User: The target is a Roadblock/LAMTOR2 domain-containing protein from Nitrososphaera sp.

Target sequence: MAGKNGLCEKIGEMRNVQAVFLVHDGSIVQWKARRGVRTPSPEQMDNVVVQRHMILALARAHEGFLGKFHYNLSRYDDSDILLFDTPAGKKSMLMVMVKKPYELDGLLHEIRGALRDY

Starting nanobody, numbered sequentially: QVQLQESGGGLVQAGGSLRLSCAASGRTFSIAVMAWFRQTPGKEREFVAAIDWFTRKTLYADSVKGRLTISRGNAKNTVSLQMNVLKPDDTAVYYCAAKEDKDDDDYDYWGQGTQVTVSS

Structure prediction before any mutation:
Amino acid sequence: MAGKNGLCEKIGEMRNVQAVFLVHDGSIVQWKARRGVRTPSPEQMDNVVVQRHMILALARAHEGFLGKFHYNLSRYDDSDILLFDTPAGKKSMLMVMVKKPYELDGLLHEIRGALRDY
Amino acid sequence: QVQLQESGGGLVQAGGSLRLSCAASGRTFSIAVMAWFRQTPGKEREFVAAIDWFTRKTLYADSVKGRLTISRGNAKNTVSLQMNVLKPDDTAVYYCAAKEDKDDDDYDYWGQGTQVTVSS
């Protein structure tokens, strides 16, 4: 757990990252957002966490056909939402909001590096 | 650009309970932490409790641990302060505060305050 500032502090400082949320067992346990970034209300975030876990569950269901799942990308007008598993297991999820345009492969490399150290 | 409105203050006997509420309006998407402070005449404003907007992790002043509980309220964009086993020393004006950056020491927005009076 390197404490220190933790995973979301590190990822939140990466270029183009607007907000990052770490979820364990259905609850947000760490987060970081740039000042002024629009985030859902706390009540809406409770629902978003459930909805995003469902996306991961569906993606994992295809591993028998497609091999190991790595990440999900949902693309919106201004931003992408990246979803990752974490080393803490299937009850854990990392959600990263990234403002377009950005270098996807480079950002994935940085985030995976931060996750390895987690 | 965030407005905070406290409610629930009043007169209560020692040993009693009271629940304060704070409603946030305006640009509430910018809130990272909400907190309660209190102040008695002639003294500096004193931190009571804070709650992280998303994780709900809490922080308390030592003087109130175990008796006062901060939580997100039932209504949208609200926080509550449940105050139990009240003592005369808890008499103060209670202020709701909010900040946009959880790493800042200073709070950006303040309510007008609500009076809590605990009688013997």

Model: All structures and outcomes here are computed, and no binder has been made or tested.

User: Binder Phe29 in CDR1 touches target Val37 and Arg38, and Phe54 in CDR2 touches target Phe21, Ile28, Trp31, Pro42 and Met45. Does Phe29→Leu with Phe54→Ile gain or lose affinity?

Model: It loses a great deal of predicted affinity, and no reliable pose emerges. Smaller side chains may underfill these surfaces, though either change could be responsible.

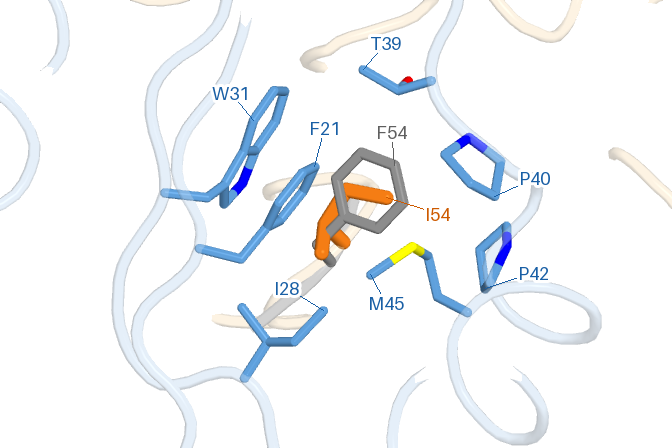
Phe54→Ile near target Phe21, Ile28 and Trp31, with the old side chain gray, the new one orange and target residues blue. Throughout, dashed lines are the polar contacts of just the one model drawn; the text counts only contacts that most of the models share.

User: Can I order Phe29→Glu with Trp53→Val without losing binding? Phe29 touches target Val37 and Arg38, and CDR2's Trp53 lies against target Pro42.

Model: No, predicted binding drops sharply, and the placement becomes uncertain. Rings pack well against valine and proline, and losing either ring could explain it.

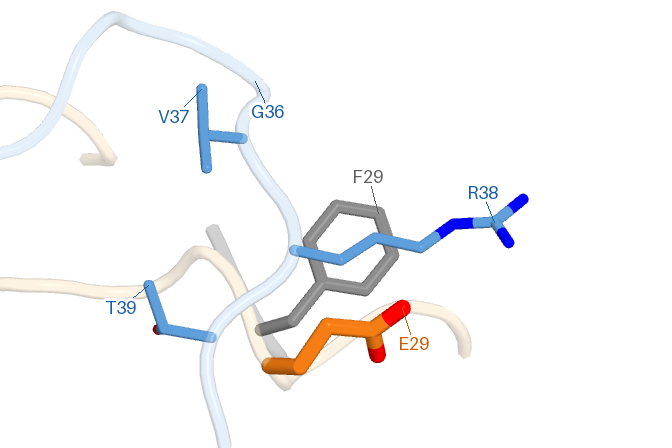
Phe29→Glu near target Val37 and Arg38.

User: Binder Thr55 touches target Ile28 and Val29, while CDR3's Asp103 pairs with target Lys32 near the like-charged Glu9. Does Thr55→Val with Asp103→Gly reduce binding?

Model: Yes, predicted binding falls. Valine keeps threonine's contacts, but glycine makes no lasting ones. Binder Ser30 gains target Gly36, while Asp52 stops packing on target Trp31 and Lys57 loses its hydrogen bond to target Val29. The missing salt bridge may contribute.

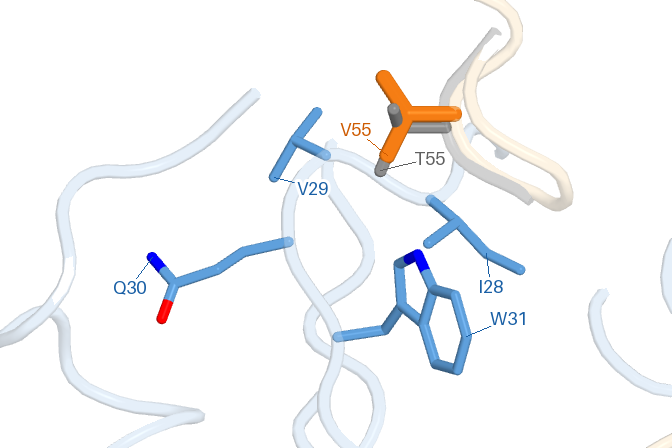
Thr55→Val near target Ile28 and Val29.

User: CDR1's Ala32 rests against target Trp31. Does Ala32→Asp undermine the running best?

Model: Yes, severely in the prediction, which finds no dependable pose. Burying a charge against the indole ring is probably costly.

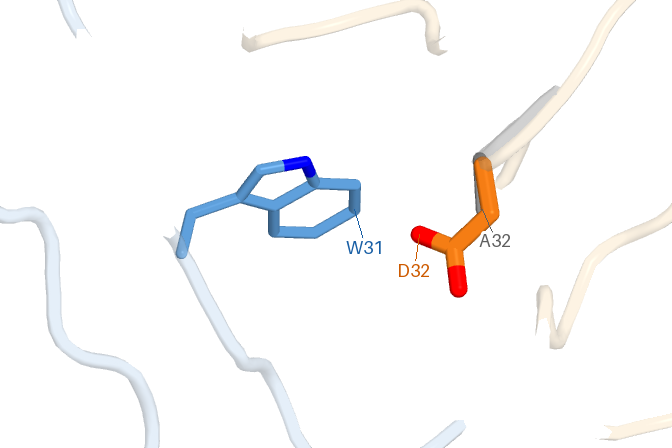
Ala32→Asp beside target Trp31, with the variant laid onto the earlier pose.

User: CDR1's Thr28 has no stable target contact. With Thr28→Phe, would the binder hold on more firmly?

Model: Yes, more firmly as modelled, making this the running best. Phe28 packs against target Arg38, although Phe29 gives up that contact and Lys57 loses its bond to target Val29. An aromatic face likely suits arginine's long, flat-tipped side chain.

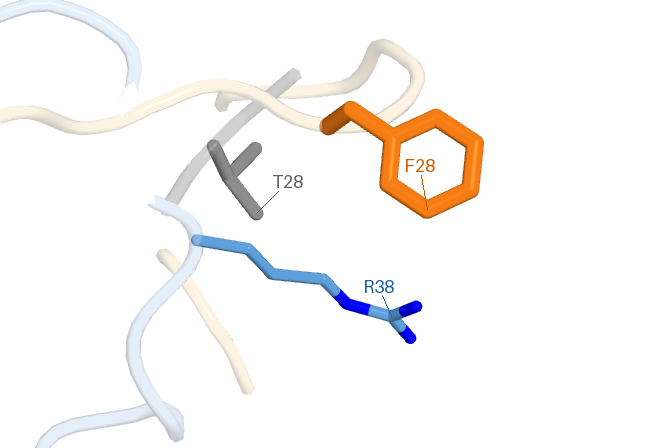
Thr28→Phe beside target Arg38, with the old binder laid onto the new pose.

User: CDR3's Asp104 forms a salt bridge with target Arg35. Does Asp104→Asn make a weaker binder?

Model: Yes, it is predicted to be weaker. Asn104 only grazes Arg35, and binder Glu100 stops packing against it. The charge seems useful in this design's arrangement of the loop.

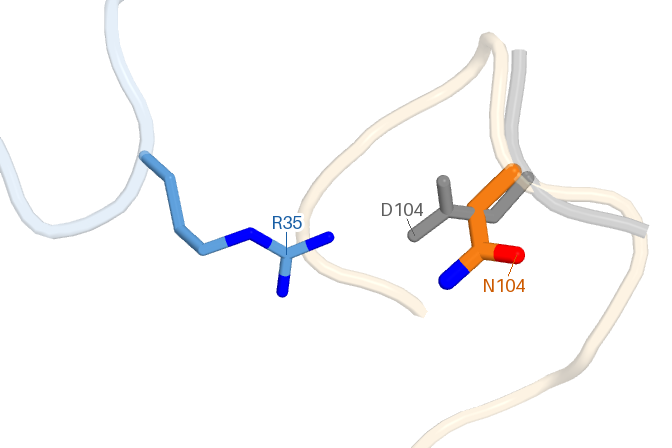
Asp104→Asn beside target Arg35.

User: Binder Asp52 hydrogen-bonds to and touches target Trp31, and Glu100 packs and pairs with target Arg35. Does Asp52→Asn with Glu100→Ser gain or lose affinity?

Model: It loses heavily in the prediction, with no trustworthy pose. Both carboxylates probably serve as anchors, but their roles cannot be separated here.

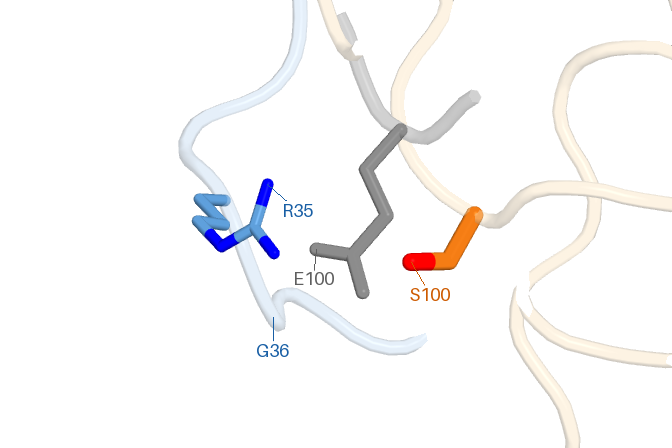
Glu100→Ser near target Arg35 and Gly36.

User: Binder Phe54 covers its hydrophobic patch, now including target Thr39, while Lys57 just brushes target Val29. Can I safely order Phe54→Met with Lys57→Glu?

Model: No, binding likely drops. Methionine misses target Phe21 and Thr39, glutamate finds no steady partner, and binder Arg56 loses its salt bridge to target Asp46. A flexible chain may fill the patch less well than a ring, though the charge reversal could also matter.

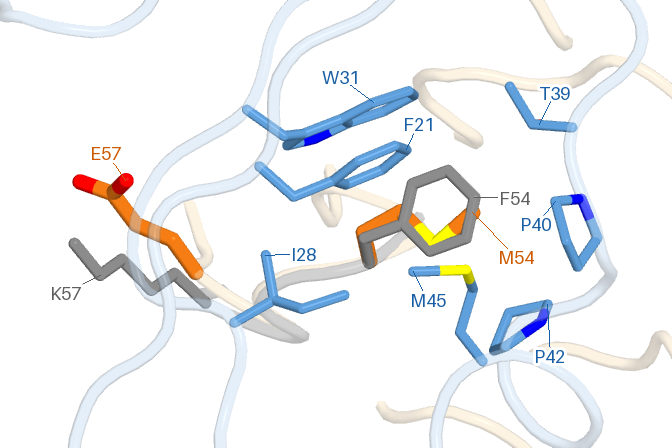
Phe54→Met and Lys57→Glu, with target Phe21, Ile28 and Trp31.

User: Binder Ala32 touches target Trp31, and Lys102 hydrogen-bonds to that residue's backbone. Does Ala32→Val with Lys102→Gln reduce binding?

Model: No, predicted binding increases, and both changes enter the running best. Val32 keeps the Trp31 contact, while Gln102 bonds to the backbone of target Trp31 and Ala33 and packs against Trp31 and Lys32. Binder Phe29 and Ile31 gain backbone bonds to target Thr39, and Trp53 bonds to target Pro40's backbone, though Asp101 loses a salt bridge to target Lys32. Glutamine's amide, both donor and acceptor, plausibly suits an exposed strand, but valine may share the credit.

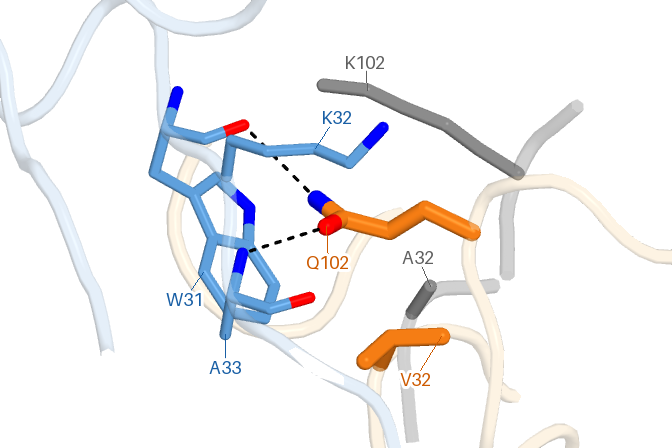
Ala32→Val and Lys102→Gln near target Trp31, Lys32 and Ala33.

User: Binder Phe54 now also touches target Pro40. Does Phe54→Trp undermine the running best?

Model: Yes, predicted binding suffers greatly, and no convincing pose remains. The larger ring system probably overfills the site.

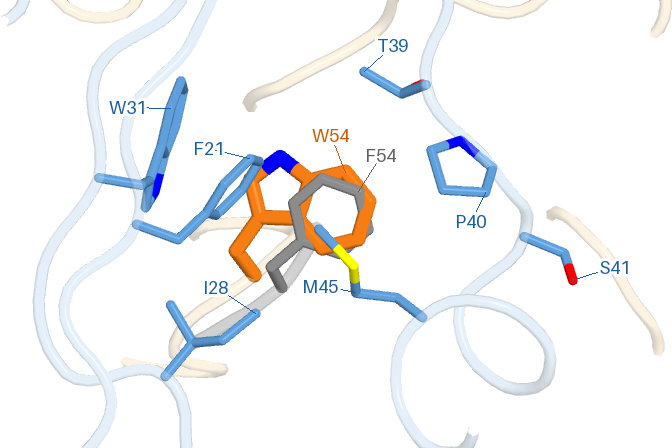
Phe54→Trp near target Phe21, Ile28 and Trp31.

User: Binder Phe28 lies against target Arg38. Would Phe28→Tyr hold on more firmly?

Model: No, about as firmly in the model, so Phe28 stays. Tyrosine makes the same contact, suggesting that the ring does the work and the hydroxyl adds little.

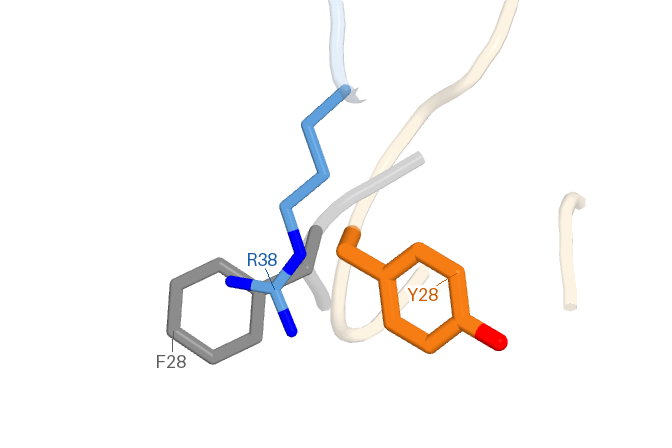
Phe28→Tyr beside target Arg38.

User: Binder Ile31's backbone bonds to target Thr39, and Arg56 pairs with target Asp46. Does Ile31→Thr with Arg56→Lys make a weaker binder?

Model: Yes, much weaker by prediction. Neither new residue keeps a steady contact. Binder Phe29 trades its Thr39 bond for packing on target Gly36, and Trp53 and Phe54 lose target Pro40. Isoleucine may support CDR1's shape, and lysine may not match arginine's reach.

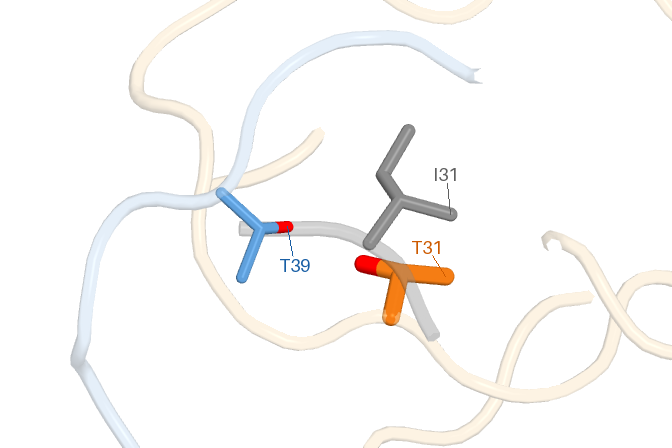
Ile31→Thr beside target Thr39.

User: Binder Phe54 occupies the hydrophobic patch, and Asp101 packs and pairs with target Arg35. Does Phe54→Trp with Asp101→Leu gain or lose affinity?

Model: It loses much of its predicted affinity, without a credible pose. Tryptophan does this alone, so the candidate says little about leucine.

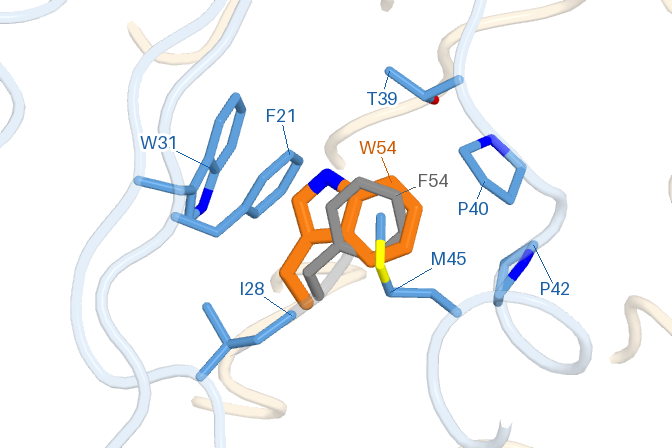
Phe54→Trp near target Trp31, Pro42 and Met45.

User: Binder Phe29 shares a backbone hydrogen bond with target Thr39, and Asp104 now only skims target Arg35. Can I safely order Phe29→Ile with Asp104→Ser?

Model: Yes, binding should improve, and this becomes the running best. Ile29 keeps the backbone bond, and Ser104 makes no stable contact. The contacts do not explain the gain, though Asp104 probably has little left to lose with its salt bridge already gone.

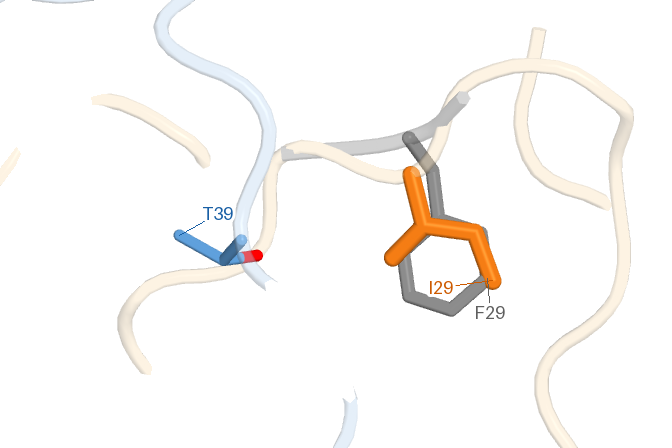
Phe29→Ile beside target Thr39.

User: Binder Phe54 still spans target Phe21, Ile28, Trp31, Thr39, Pro40, Pro42 and Met45. Does Phe54→Leu reduce binding?

Model: Yes, the predicted drop is large. Leucine misses Thr39 and Pro40, binder Ser30 loses its bond to target Val37, and Gln102 stops packing on target Trp31. The phenyl ring's size and flatness seem to seat the neighbouring loops too.

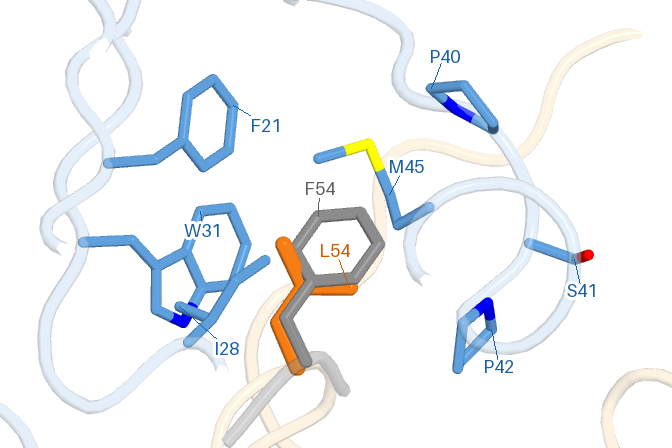
Phe54→Leu near target Phe21, Trp31 and Pro40.

User: Binder Ser30 touches target Gly36 and bonds to Val37's backbone, while Gln102 grips target Trp31 through Ala33. Does Ser30→Asn with Gln102→Pro undermine the running best?

Model: Yes, drastically as modelled, leaving the pose unresolved. Proline cannot replace glutamine's hydrogen bonds, and asparagine may crowd the target's loop.

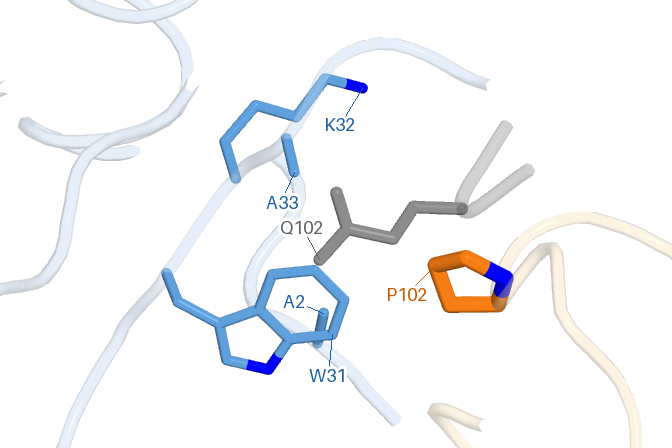
Gln102→Pro near target Trp31, Lys32 and Ala33.

User: Binder Arg56 pairs with target Asp46, and Asp101 with target Arg35. Would Arg56→Phe with Asp101→Gln hold on more firmly?

Model: No, less firmly in the prediction. Phe56 packs on target Pro42, and Gln101 touches and hydrogen-bonds to Arg35. These neutral contacts apparently fall short of the salt bridges they replace.

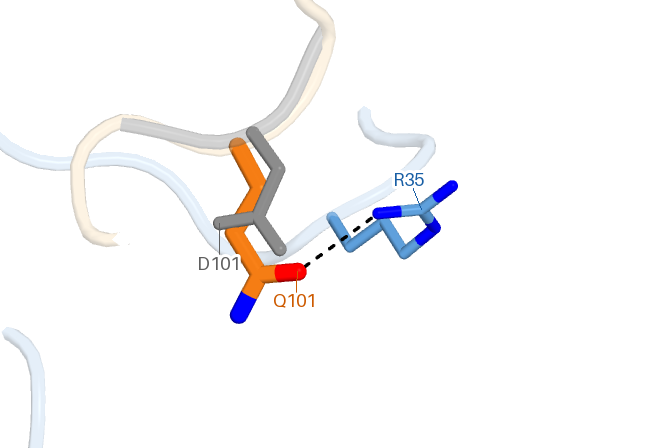
Asp101→Gln beside target Arg35.

User: Binder Ser30 meets target Gly36 and Val37, and Asp52 bonds to target Trp31. Does Ser30→Leu with Asp52→Ile make a weaker binder?

Model: Yes, far weaker as computed, with no settled pose. Neither new side chain can hydrogen-bond, and either may be too bulky.

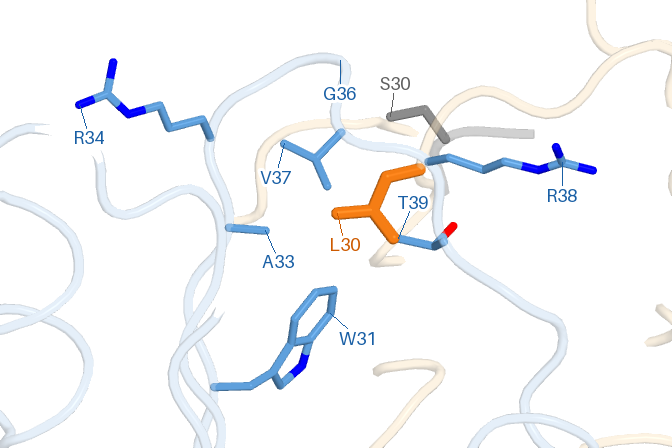
Ser30→Leu near target Gly36 and Val37, with the variant laid onto the earlier pose.

User: Binder Phe54 covers the hydrophobic patch, and Lys57 again bonds to target Val29's backbone. Does Phe54→Leu with Lys57→Gly gain or lose affinity?

Model: It loses substantially in the prediction. The losses seen with leucine alone recur, glycine makes no steady contact, and framework Arg72 loses its salt bridge to target Asp46. Leucine is probably enough to explain the drop.

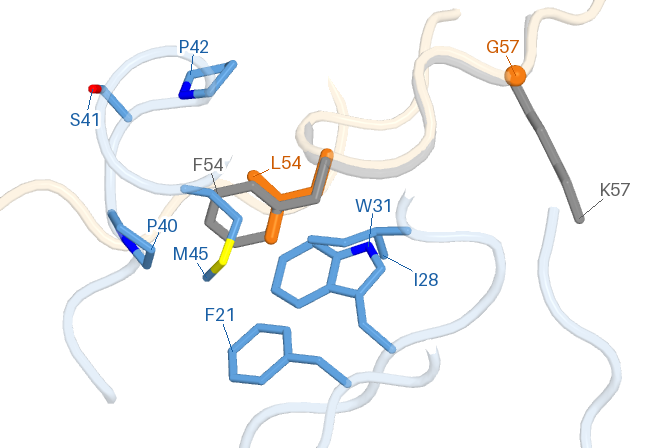
Phe54→Leu and Lys57→Gly, with target Phe21, Trp31 and Pro42.

User: Which design is best overall, and what does this target want?

Model: The best carries Thr28→Phe, Phe29→Ile, Ala32→Val, Lys102→Gln and Asp104→Ser. It is predicted to bind far better than the start, with a confidently modelled interface.

Final sequence: QVQLQESGGGLVQAGGSLRLSCAASGRFISIVVMAWFRQTPGKEREFVAAIDWFTRKTLYADSVKGRLTISRGNAKNTVSLQMNVLKPDDTAVYYCAAKEDQDSDDYDYWGQGTQVTVSS

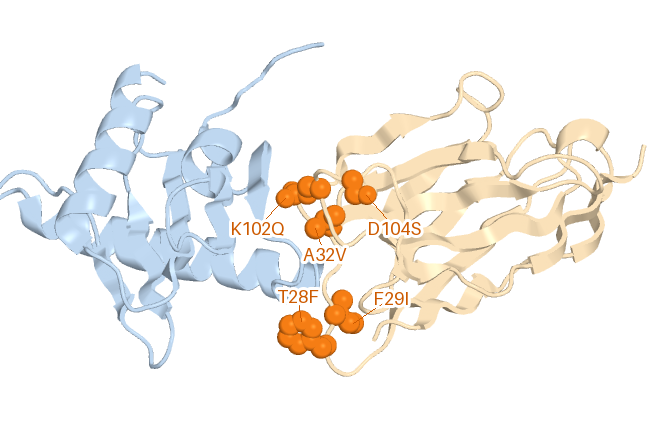
The final complex, target pale blue and binder pale orange, with side chains that differ from the start as orange spheres.

The predictions favor phenylalanine at binder position 54, in the hydrophobic patch around target Phe21, Ile28 and Trp31. In CDR1 they favor an aromatic ring at 28 against target Arg38, a small nonpolar residue at 32 against target Trp31, and backbone bonds from Ile29 and Ile31 to target Thr39.

Mostly on the evidence of paired changes, they also favor keeping binder Ser30, Asp52 and Gln102 for hydrogen bonds and Trp53 against target Pro42. Complementary charges surround this core: binder Glu100 and Asp101 meet target Arg35, Asp103 meets target Lys32, and Arg56 meets target Asp46.

The predictions argue against enlarging or shrinking Phe54, putting aspartate at binder position 32, and removing charges that are engaged in salt bridges.